Biochemist: What is the target here?

Structural biologist: UPF0102 protein OZSIB_0600, from bacteria of the candidate phyla, in a family named as uncharacterised. The sequence may be one domain of a longer protein.

Target: MTKTRQSLGRRGEELAAALLEGKGMVILGRNVRTRYGELDLVARDGDTVVFVEVRSRTQTAHGDPLETVSRAKQGRVTRMARWYLAAHHLPADTYCRFDVVGVVFAPGCPPQVTHVVNAFWA

Biochemist: And the binder we start from?

Structural biologist: A 73-residue minibinder, which is the first incumbent.

Starting binder: MRERKEALGNAVIRLARKRGLSASEHLELSFYVPDAVERDPSILSEENFRSPEAVDRLVEGLIEAYLEAKRRQ

Modelled complex:
């Protein structure tokens, strides 16, 4: 149990997973490590495999958790998607996409959880 | 604009599958669409999102542009 090291990040990932499940998605994996990088969550939305990055922050932190994904990261995500399909014996023609979930914690408020589909441009 | 970007992204997935694009082509298209919007922000204009049919026409046009660009490379 990695309580102290990932307290805020773990809470954010749990909230993200719950939001995605509430939308009818199925969580396939958490904290998935690939040779090309790490994936916070992997989910299924119908026939589409969804790679999810979870970004958590407090209200006092700078930066918008929904900032766009760089082009360099887009290439890495493509390689991770191909690796994931092969490693889990999924058809090579399985559709994949990349989403971001932003989680903002503020004192005295419920966490704000925002899901951005196809976050390569958001 | 987040709502329009989400609608666009959802329609891209649905129409790419309907058109029979490969998973690799769909992923390439998902990068192509934001680049297209950056070059022409009017893609996200209200007119293109007035109805499901308008969104579908927009996305079909984007798929065609992507396929055309791919053939030239």
């Amino acid at each position: 149990m990695t309580k102290t090291r990932q307290s805020l990040g773990r809470r954010g990932e749990e909230l993200a997973a719950a939001l995605l499940e509430g939308k009818g998605m199925v969580i396939l994996g958490r904290n998935v490590r690939t040779r090309y990088g790490e994936l916070d969550l992997v989910a299924r939305d119908g026939d589409t495999v969804v790679f999810v990055e979870v970004r958590s922050r407090t209200q006092t932190a700078h930066g918008d958790p929904l900032e766009t994904v760089s082009r360099a990261k887009q290439g890495r995500v493509t390689r991770m998607a191909r690796w994931y399909l092969a490693a889990h014996h999924l058809p090579a023609d399985t559709y994949c996409r990349f989403d971001v979930v932003g989680v903002v914690f503020a004192p005295g408020c419920p966490p704000q959880v925002t899901h951005v589909v196809n976050a390569f441009w958001a | 604009m987040r709502e329009r970007k989400e609608a666009l992204g959802n329609a891209v997935i649905r129409l790419a599958r309907k058109r029979g694009l490969s998973a690799s082509e769909h992923l390439e298209l998902s990068f192509y669409v934001p680049d297209a919007v950056e070059r022409d922000p009017s893609i996200l204009s209200e007119e293109n999102f007035r109805s499901p049919e308008a969104v579908d026409r927009l996305v079909e046009g984007l798929i065609e542009a992507y396929l055309e660009a791919k053939r030239r490379q």

Biochemist: Where does it sit?

Structural biologist: Its first two helices and the loop between them cover a mixed surface. The target offers strand residues such as Thr48 and Arg97, a loop around Tyr95, a helix carrying Arg71 and Gln74, and a tail running from Val116 to Trp121. Everything we discuss, contacts and outcomes alike, is a model's computed opinion, not a laboratory measurement.

Biochemist: Take R17M, in helix 1. Is this variant worse at binding than the incumbent?

Structural biologist: The binder's Arg17 hydrogen-bonds to the target's Thr48 and lies against Tyr95, with a backbone hydrogen bond to Tyr95 as well. Yes, the variant is predicted to be worse, so Arg17 stays. The model can't place the Met17 interface with confidence. A likely reason is that methionine has neither arginine's charge nor its hydrogen-bonding ability.

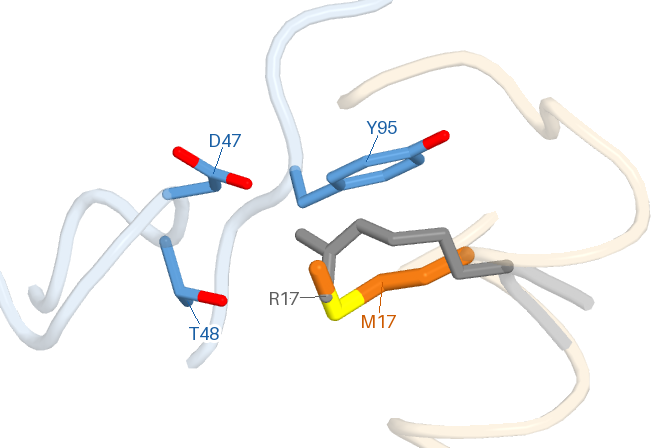
Close-up of R17M, with the old side chain in gray, the new one in orange and the target's Asp47, Thr48 and Tyr95 in blue. Throughout, dashed lines are the polar contacts of just the one model drawn; only those that persist from model to model count as bonds in the text.

Biochemist: Now N10F, also in helix 1. Compared with the incumbent, does it improve binding to the target?

Structural biologist: Asn10 makes only slight contact with the target's Val117. Yes, binding is predicted to improve, and N10F is carried forward. Phe10 now rests firmly against Val117, although the neighbouring Gly9 loses its backbone hydrogen bond to Asn118. I infer that a large hydrophobic ring suits valine better than a polar amide does.

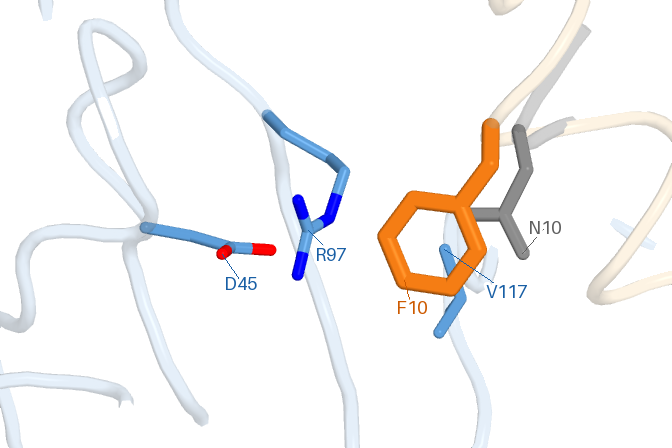
Close-up of N10F with the target's Asp45, Arg97 and Val117.

Biochemist: What happens to binding when the binder carries S22F, in the loop between the helices?

Structural biologist: Ser22 just grazes the target's Tyr95. Binding probably deteriorates, and by a large margin in the prediction, so the serine is kept. No reliable placement emerges for Phe22, so there are no new contacts to read. Perhaps the bulky ring is hard to fit where a small side chain sat.

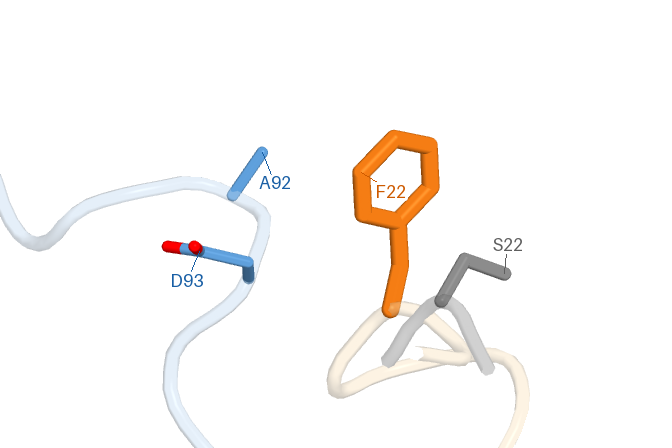
Close-up of S22F with the target's Ala92 and Asp93.

Biochemist: In what direction, if any, would I13Y move binding? Ile13 is in helix 1, against the target's Arg97.

Structural biologist: Upward, and by a large predicted step. I13Y joins N10F in the incumbent. Tyr13 keeps Arg97, adds packing on Thr48, Tyr95 and Asn118, and hydrogen-bonds to Thr48. Around it, Arg2 reaches Leu66, Glu6 shifts from Val117 to Val116, and Gly9 regains its backbone bond to Asn118, while Ala16 lets go of Tyr95. The probable advantage is that tyrosine pairs a broad aromatic face with a polar hydroxyl, which suits a patch this mixed.

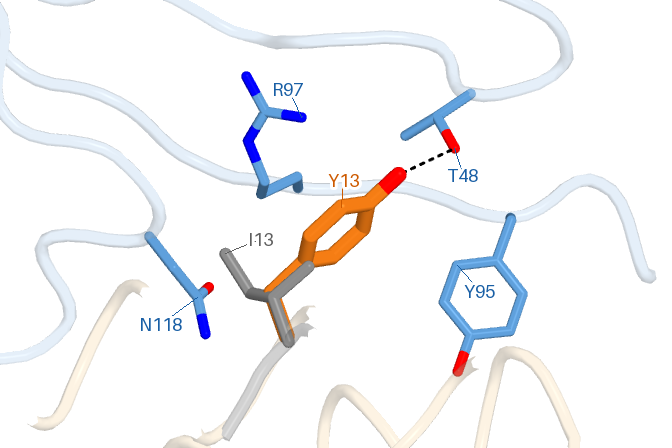
Close-up of I13Y, the old binder laid onto the new pose, with the target's Thr48, Tyr95, Arg97 and Asn118.

Biochemist: Lys5, near the start of helix 1, lies along the target's Trp121. Will the target be bound less tightly after K5Y?

Structural biologist: No, about equally tightly, according to the model, and Lys5 remains. Tyr5 also packs on Trp121, while His26 on helix 2 loses its hydrogen bond to Asn118. Both side chains are long enough to cover the tryptophan, which may be why the swap changes so little.

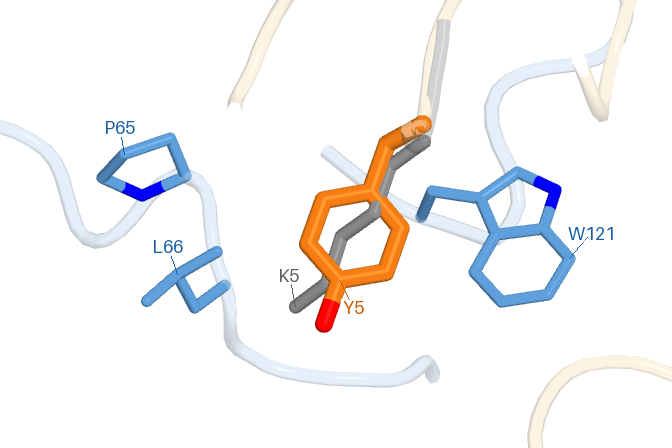
Close-up of K5Y with the target's Pro65, Leu66 and Trp121.

Biochemist: One turn away on the same helix, does E6I reduce how well the binder holds onto the target?

Structural biologist: Glu6 packs on the target's Val116. The predicted hold is essentially unaffected, so the glutamate stays. Ile6 covers the same valine. Isoleucine is the more natural partner for valine, yet that brings no visible gain, and the contacts don't say why.

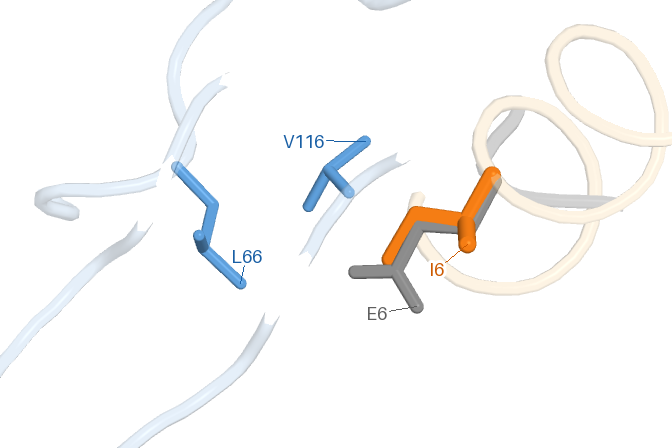
Close-up of E6I with the target's Leu66 and Val116.

Biochemist: Back to position 10, where Phe10 now packs on Val117. Is the F10Y variant worse at binding than the incumbent?

Structural biologist: No, the two are predicted to be comparable, and Phe10 is retained. Tyr10 packs on Val117 too. The aromatic ring seems to be what counts here, with the extra hydroxyl finding no recorded partner.

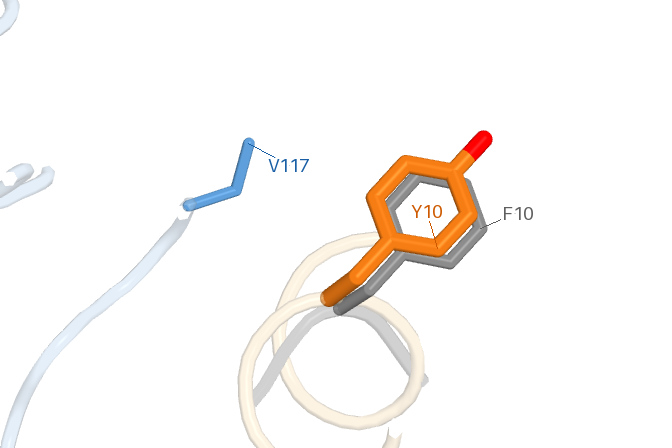
Close-up of F10Y with the target's Val117.

Biochemist: His26, in helix 2, looks busier. Does H26F improve on the incumbent?

Structural biologist: His26 packs on Tyr95 and Arg97, and its side chain hydrogen-bonds to Asn118 and to the backbone of Cys96. No, predicted binding is on a par, and the histidine stays. Phe26 gives up both hydrogen bonds but still packs on Tyr95 and Arg97, and now on Asn118, where Tyr13 loses its own packing. Aromatic packing may be making up for the lost polar contacts.

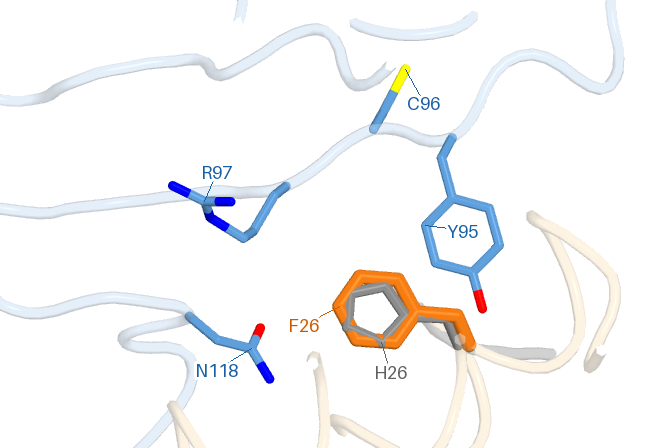
Close-up of H26F with the target's Tyr95, Cys96, Arg97 and Asn118.

Biochemist: What happens to binding when the binder carries S30D, further along helix 2?

Structural biologist: Ser30 hydrogen-bonds to the target's Asn118 and packs on Phe120. Binding probably deteriorates, with a large predicted drop, so Ser30 is kept. The model loses confidence in how Asp30 would sit. A negative charge beside the aromatic Phe120 is a plausible culprit.

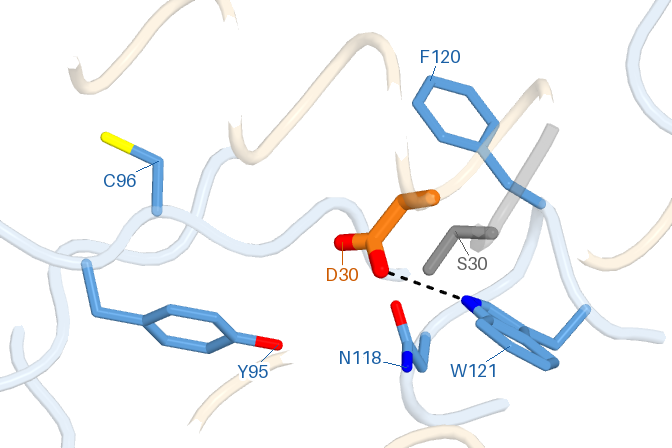
Close-up of S30D with the target's Tyr95, Cys96, Asn118, Phe120 and Trp121.

Biochemist: Val33 is in helix 2 and packs on Trp121. In what direction, if any, would V33P move binding?

Structural biologist: Downward, on the model's estimate, and valine remains. Pro33 still meets Trp121, so the contact itself doesn't explain the loss. Proline often strains a helix, which could be the cost.

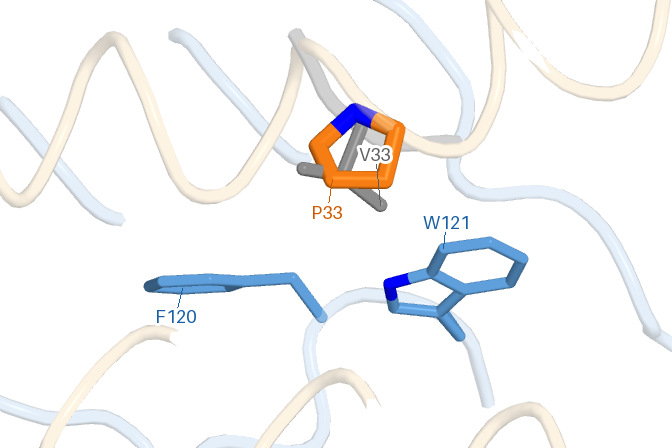
Close-up of V33P with the target's Phe120 and Trp121.

Biochemist: Next door, Pro34 also packs on Trp121. Will the target be bound less tightly after P34I?

Structural biologist: Yes, less tightly, by prediction, so Pro34 stays. Ile34 actually touches more, reaching Phe120 as well as Trp121, but His26 loses its packing on Arg97 and its hydrogen bond to Asn118. The contacts don't settle the cause, since H26F gave up that same hydrogen bond at no predicted cost.

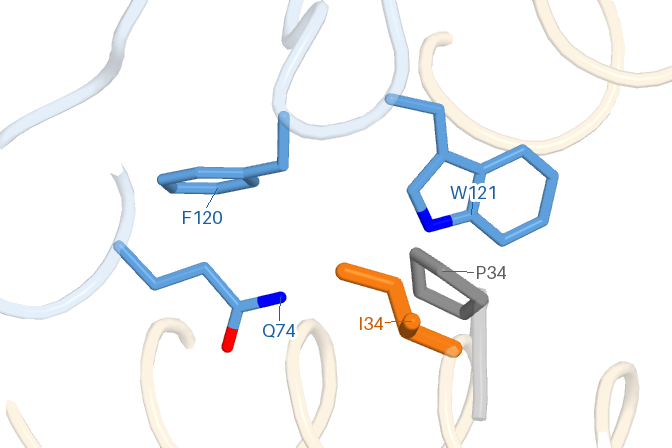
Close-up of P34I with the target's Gln74, Phe120 and Trp121.

Biochemist: Asp35, in helix 2, forms a salt bridge with the target's Arg71. Does D35Y reduce how well the binder holds on?

Structural biologist: The modelled hold is about the same, and Asp35 is kept. Tyr35 only brushes Arg71, so the salt bridge is gone without a visible penalty. Perhaps that charge pair is exposed to water and adds little.

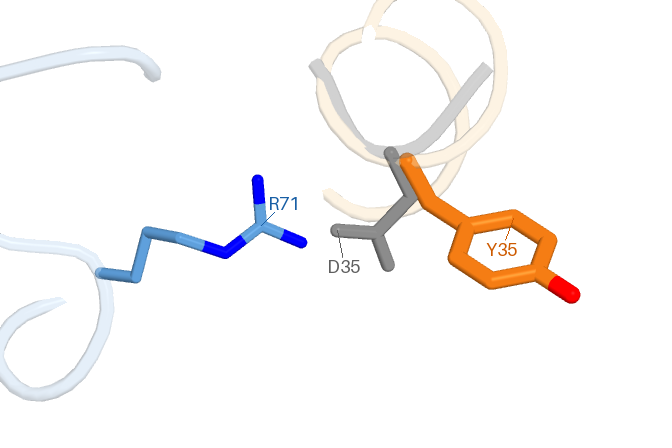
Close-up of D35Y with the target's Arg71.

Biochemist: Consider V33H, at the valine that packs on Trp121. Is it worse at binding than the incumbent?

Structural biologist: Yes, far worse in the prediction, so Val33 stays again. His33 keeps the Trp121 contact, while His26 loses its hydrogen bond to Asn118, something K5Y also did without harm. My guess is that a polar ring suits this spot less well than a compact hydrophobic side chain.

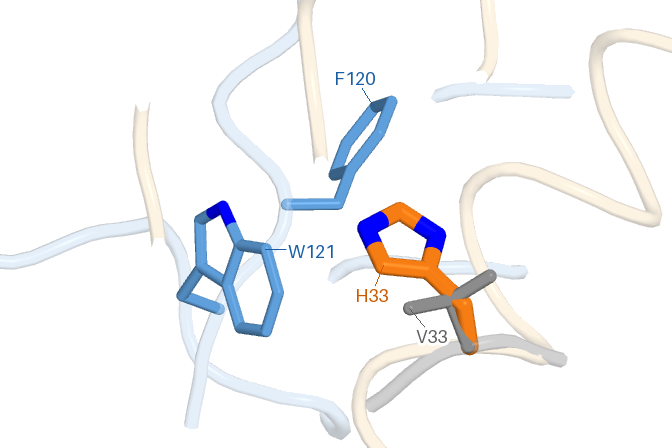
Close-up of V33H with the target's Phe120 and Trp121.

Biochemist: And D35S, which also removes the partner of Arg71? Does that version improve binding?

Structural biologist: No, it is predicted to be on a par, and the aspartate remains. Ser35 has no lasting contact with the target. Like D35Y, this suggests the salt bridge is dispensable in the model.

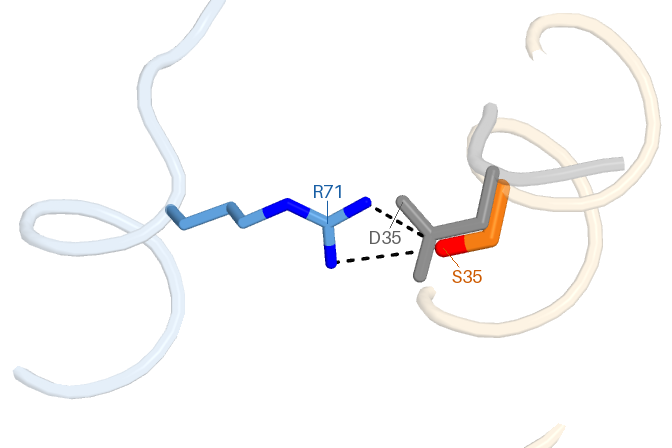
Close-up of D35S with the target's Arg71.

Biochemist: Leu21, in the loop, has a backbone hydrogen bond to Tyr95. What happens to binding with L21M?

Structural biologist: It probably stays level, and Leu21 is kept. Met21 makes the same backbone bond, though His26 no longer packs on Arg97. Because the bond comes from the backbone, exchanging one hydrophobic side chain for another would be expected to matter little.

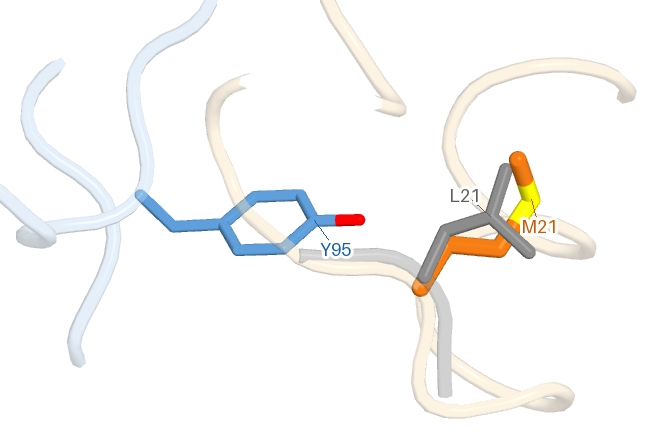
Close-up of L21M with the target's Tyr95.

Biochemist: In what direction, if any, would S30Y move binding, given that Ser30 bonds to Asn118 and packs on Phe120?

Structural biologist: Downward, the model predicts, so the serine stays. Tyr30 gains a good deal, packing on Phe98, Asn118, Ala119 and Phe120 and hydrogen-bonding to the backbone of Ala119. But the serine's bond to Asn118 goes, and Val33 comes off Trp121. The larger side chain may be disturbing its neighbours.

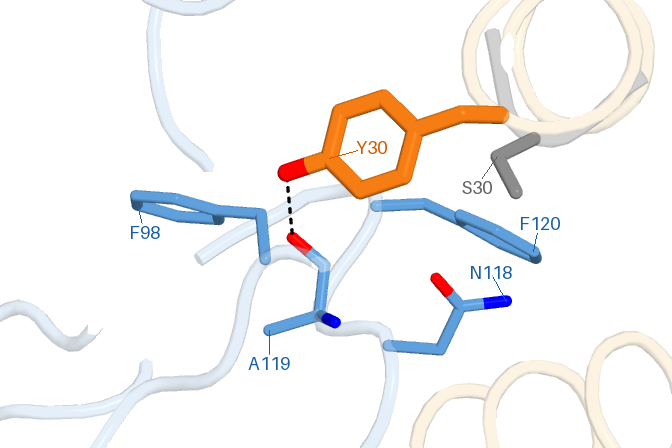
Close-up of S30Y with the target's Phe98, Asn118, Ala119 and Phe120.

Biochemist: Gly9, in helix 1, has that backbone hydrogen bond to Asn118. Will the target be bound less tightly after G9E?

Structural biologist: Yes, much less tightly, by prediction, and the glycine is kept. The model has no dependable position for Glu9. Glycine has no side chain, so a long charged one probably lacks room here.

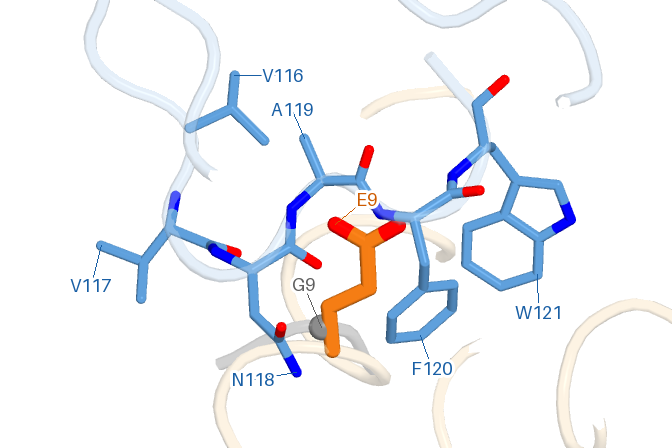
Close-up of G9E, the variant laid onto the earlier design's pose, with the target's Val116, Val117, Asn118, Ala119, Phe120 and Trp121.

Biochemist: So which design is the overall best?

Structural biologist: The starting binder with N10F + I13Y, predicted to bind far better than the start. In its modelled complex, Arg17 also forms a salt bridge with the target's Asp47.

Final binder: MRERKEALGFAVYRLARKRGLSASEHLELSFYVPDAVERDPSILSEENFRSPEAVDRLVEGLIEAYLEAKRRQ

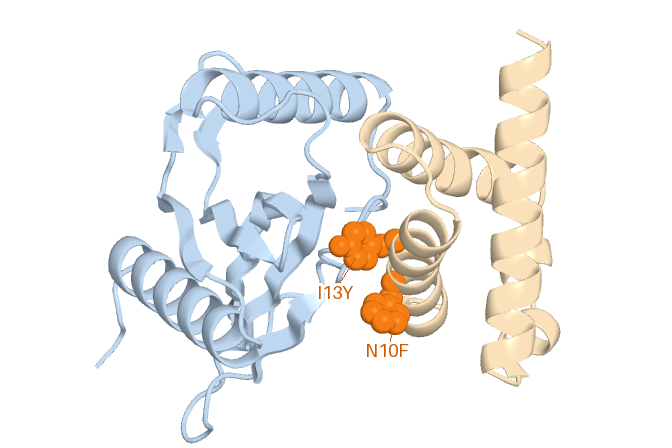
The whole final complex, with the target in pale blue, the binder in pale orange and the side chains that differ from the start as orange spheres.

Biochemist: What, then, does this target want from a binder?

Structural biologist: On helix 1, the predictions favor an aromatic side chain at position 10, Phe or Tyr, against Val117, and a tyrosine at 13 for the patch around Thr48, Tyr95 and Arg97. They favor Arg17 over methionine near Thr48 and Asp47, and glycine at 9, where the backbone comes close to Asn118.

Biochemist: And beyond helix 1?

Structural biologist: Keep serine at 22 rather than phenylalanine. Keep it at 30 too, where both a charge and a large ring are predicted to cost binding, even when the ring adds contacts. Near Trp121, Val33 is preferred to proline or histidine, and Pro34 to isoleucine, though the contacts don't fully explain either preference.

Biochemist: Where is there freedom?

Structural biologist: At 5, 6, 21, 26 and 35, the swaps tried leave predicted binding about level, so those positions could serve other needs. What to avoid is bulk or charge at the tight positions, and judging a swap by its number of contacts alone.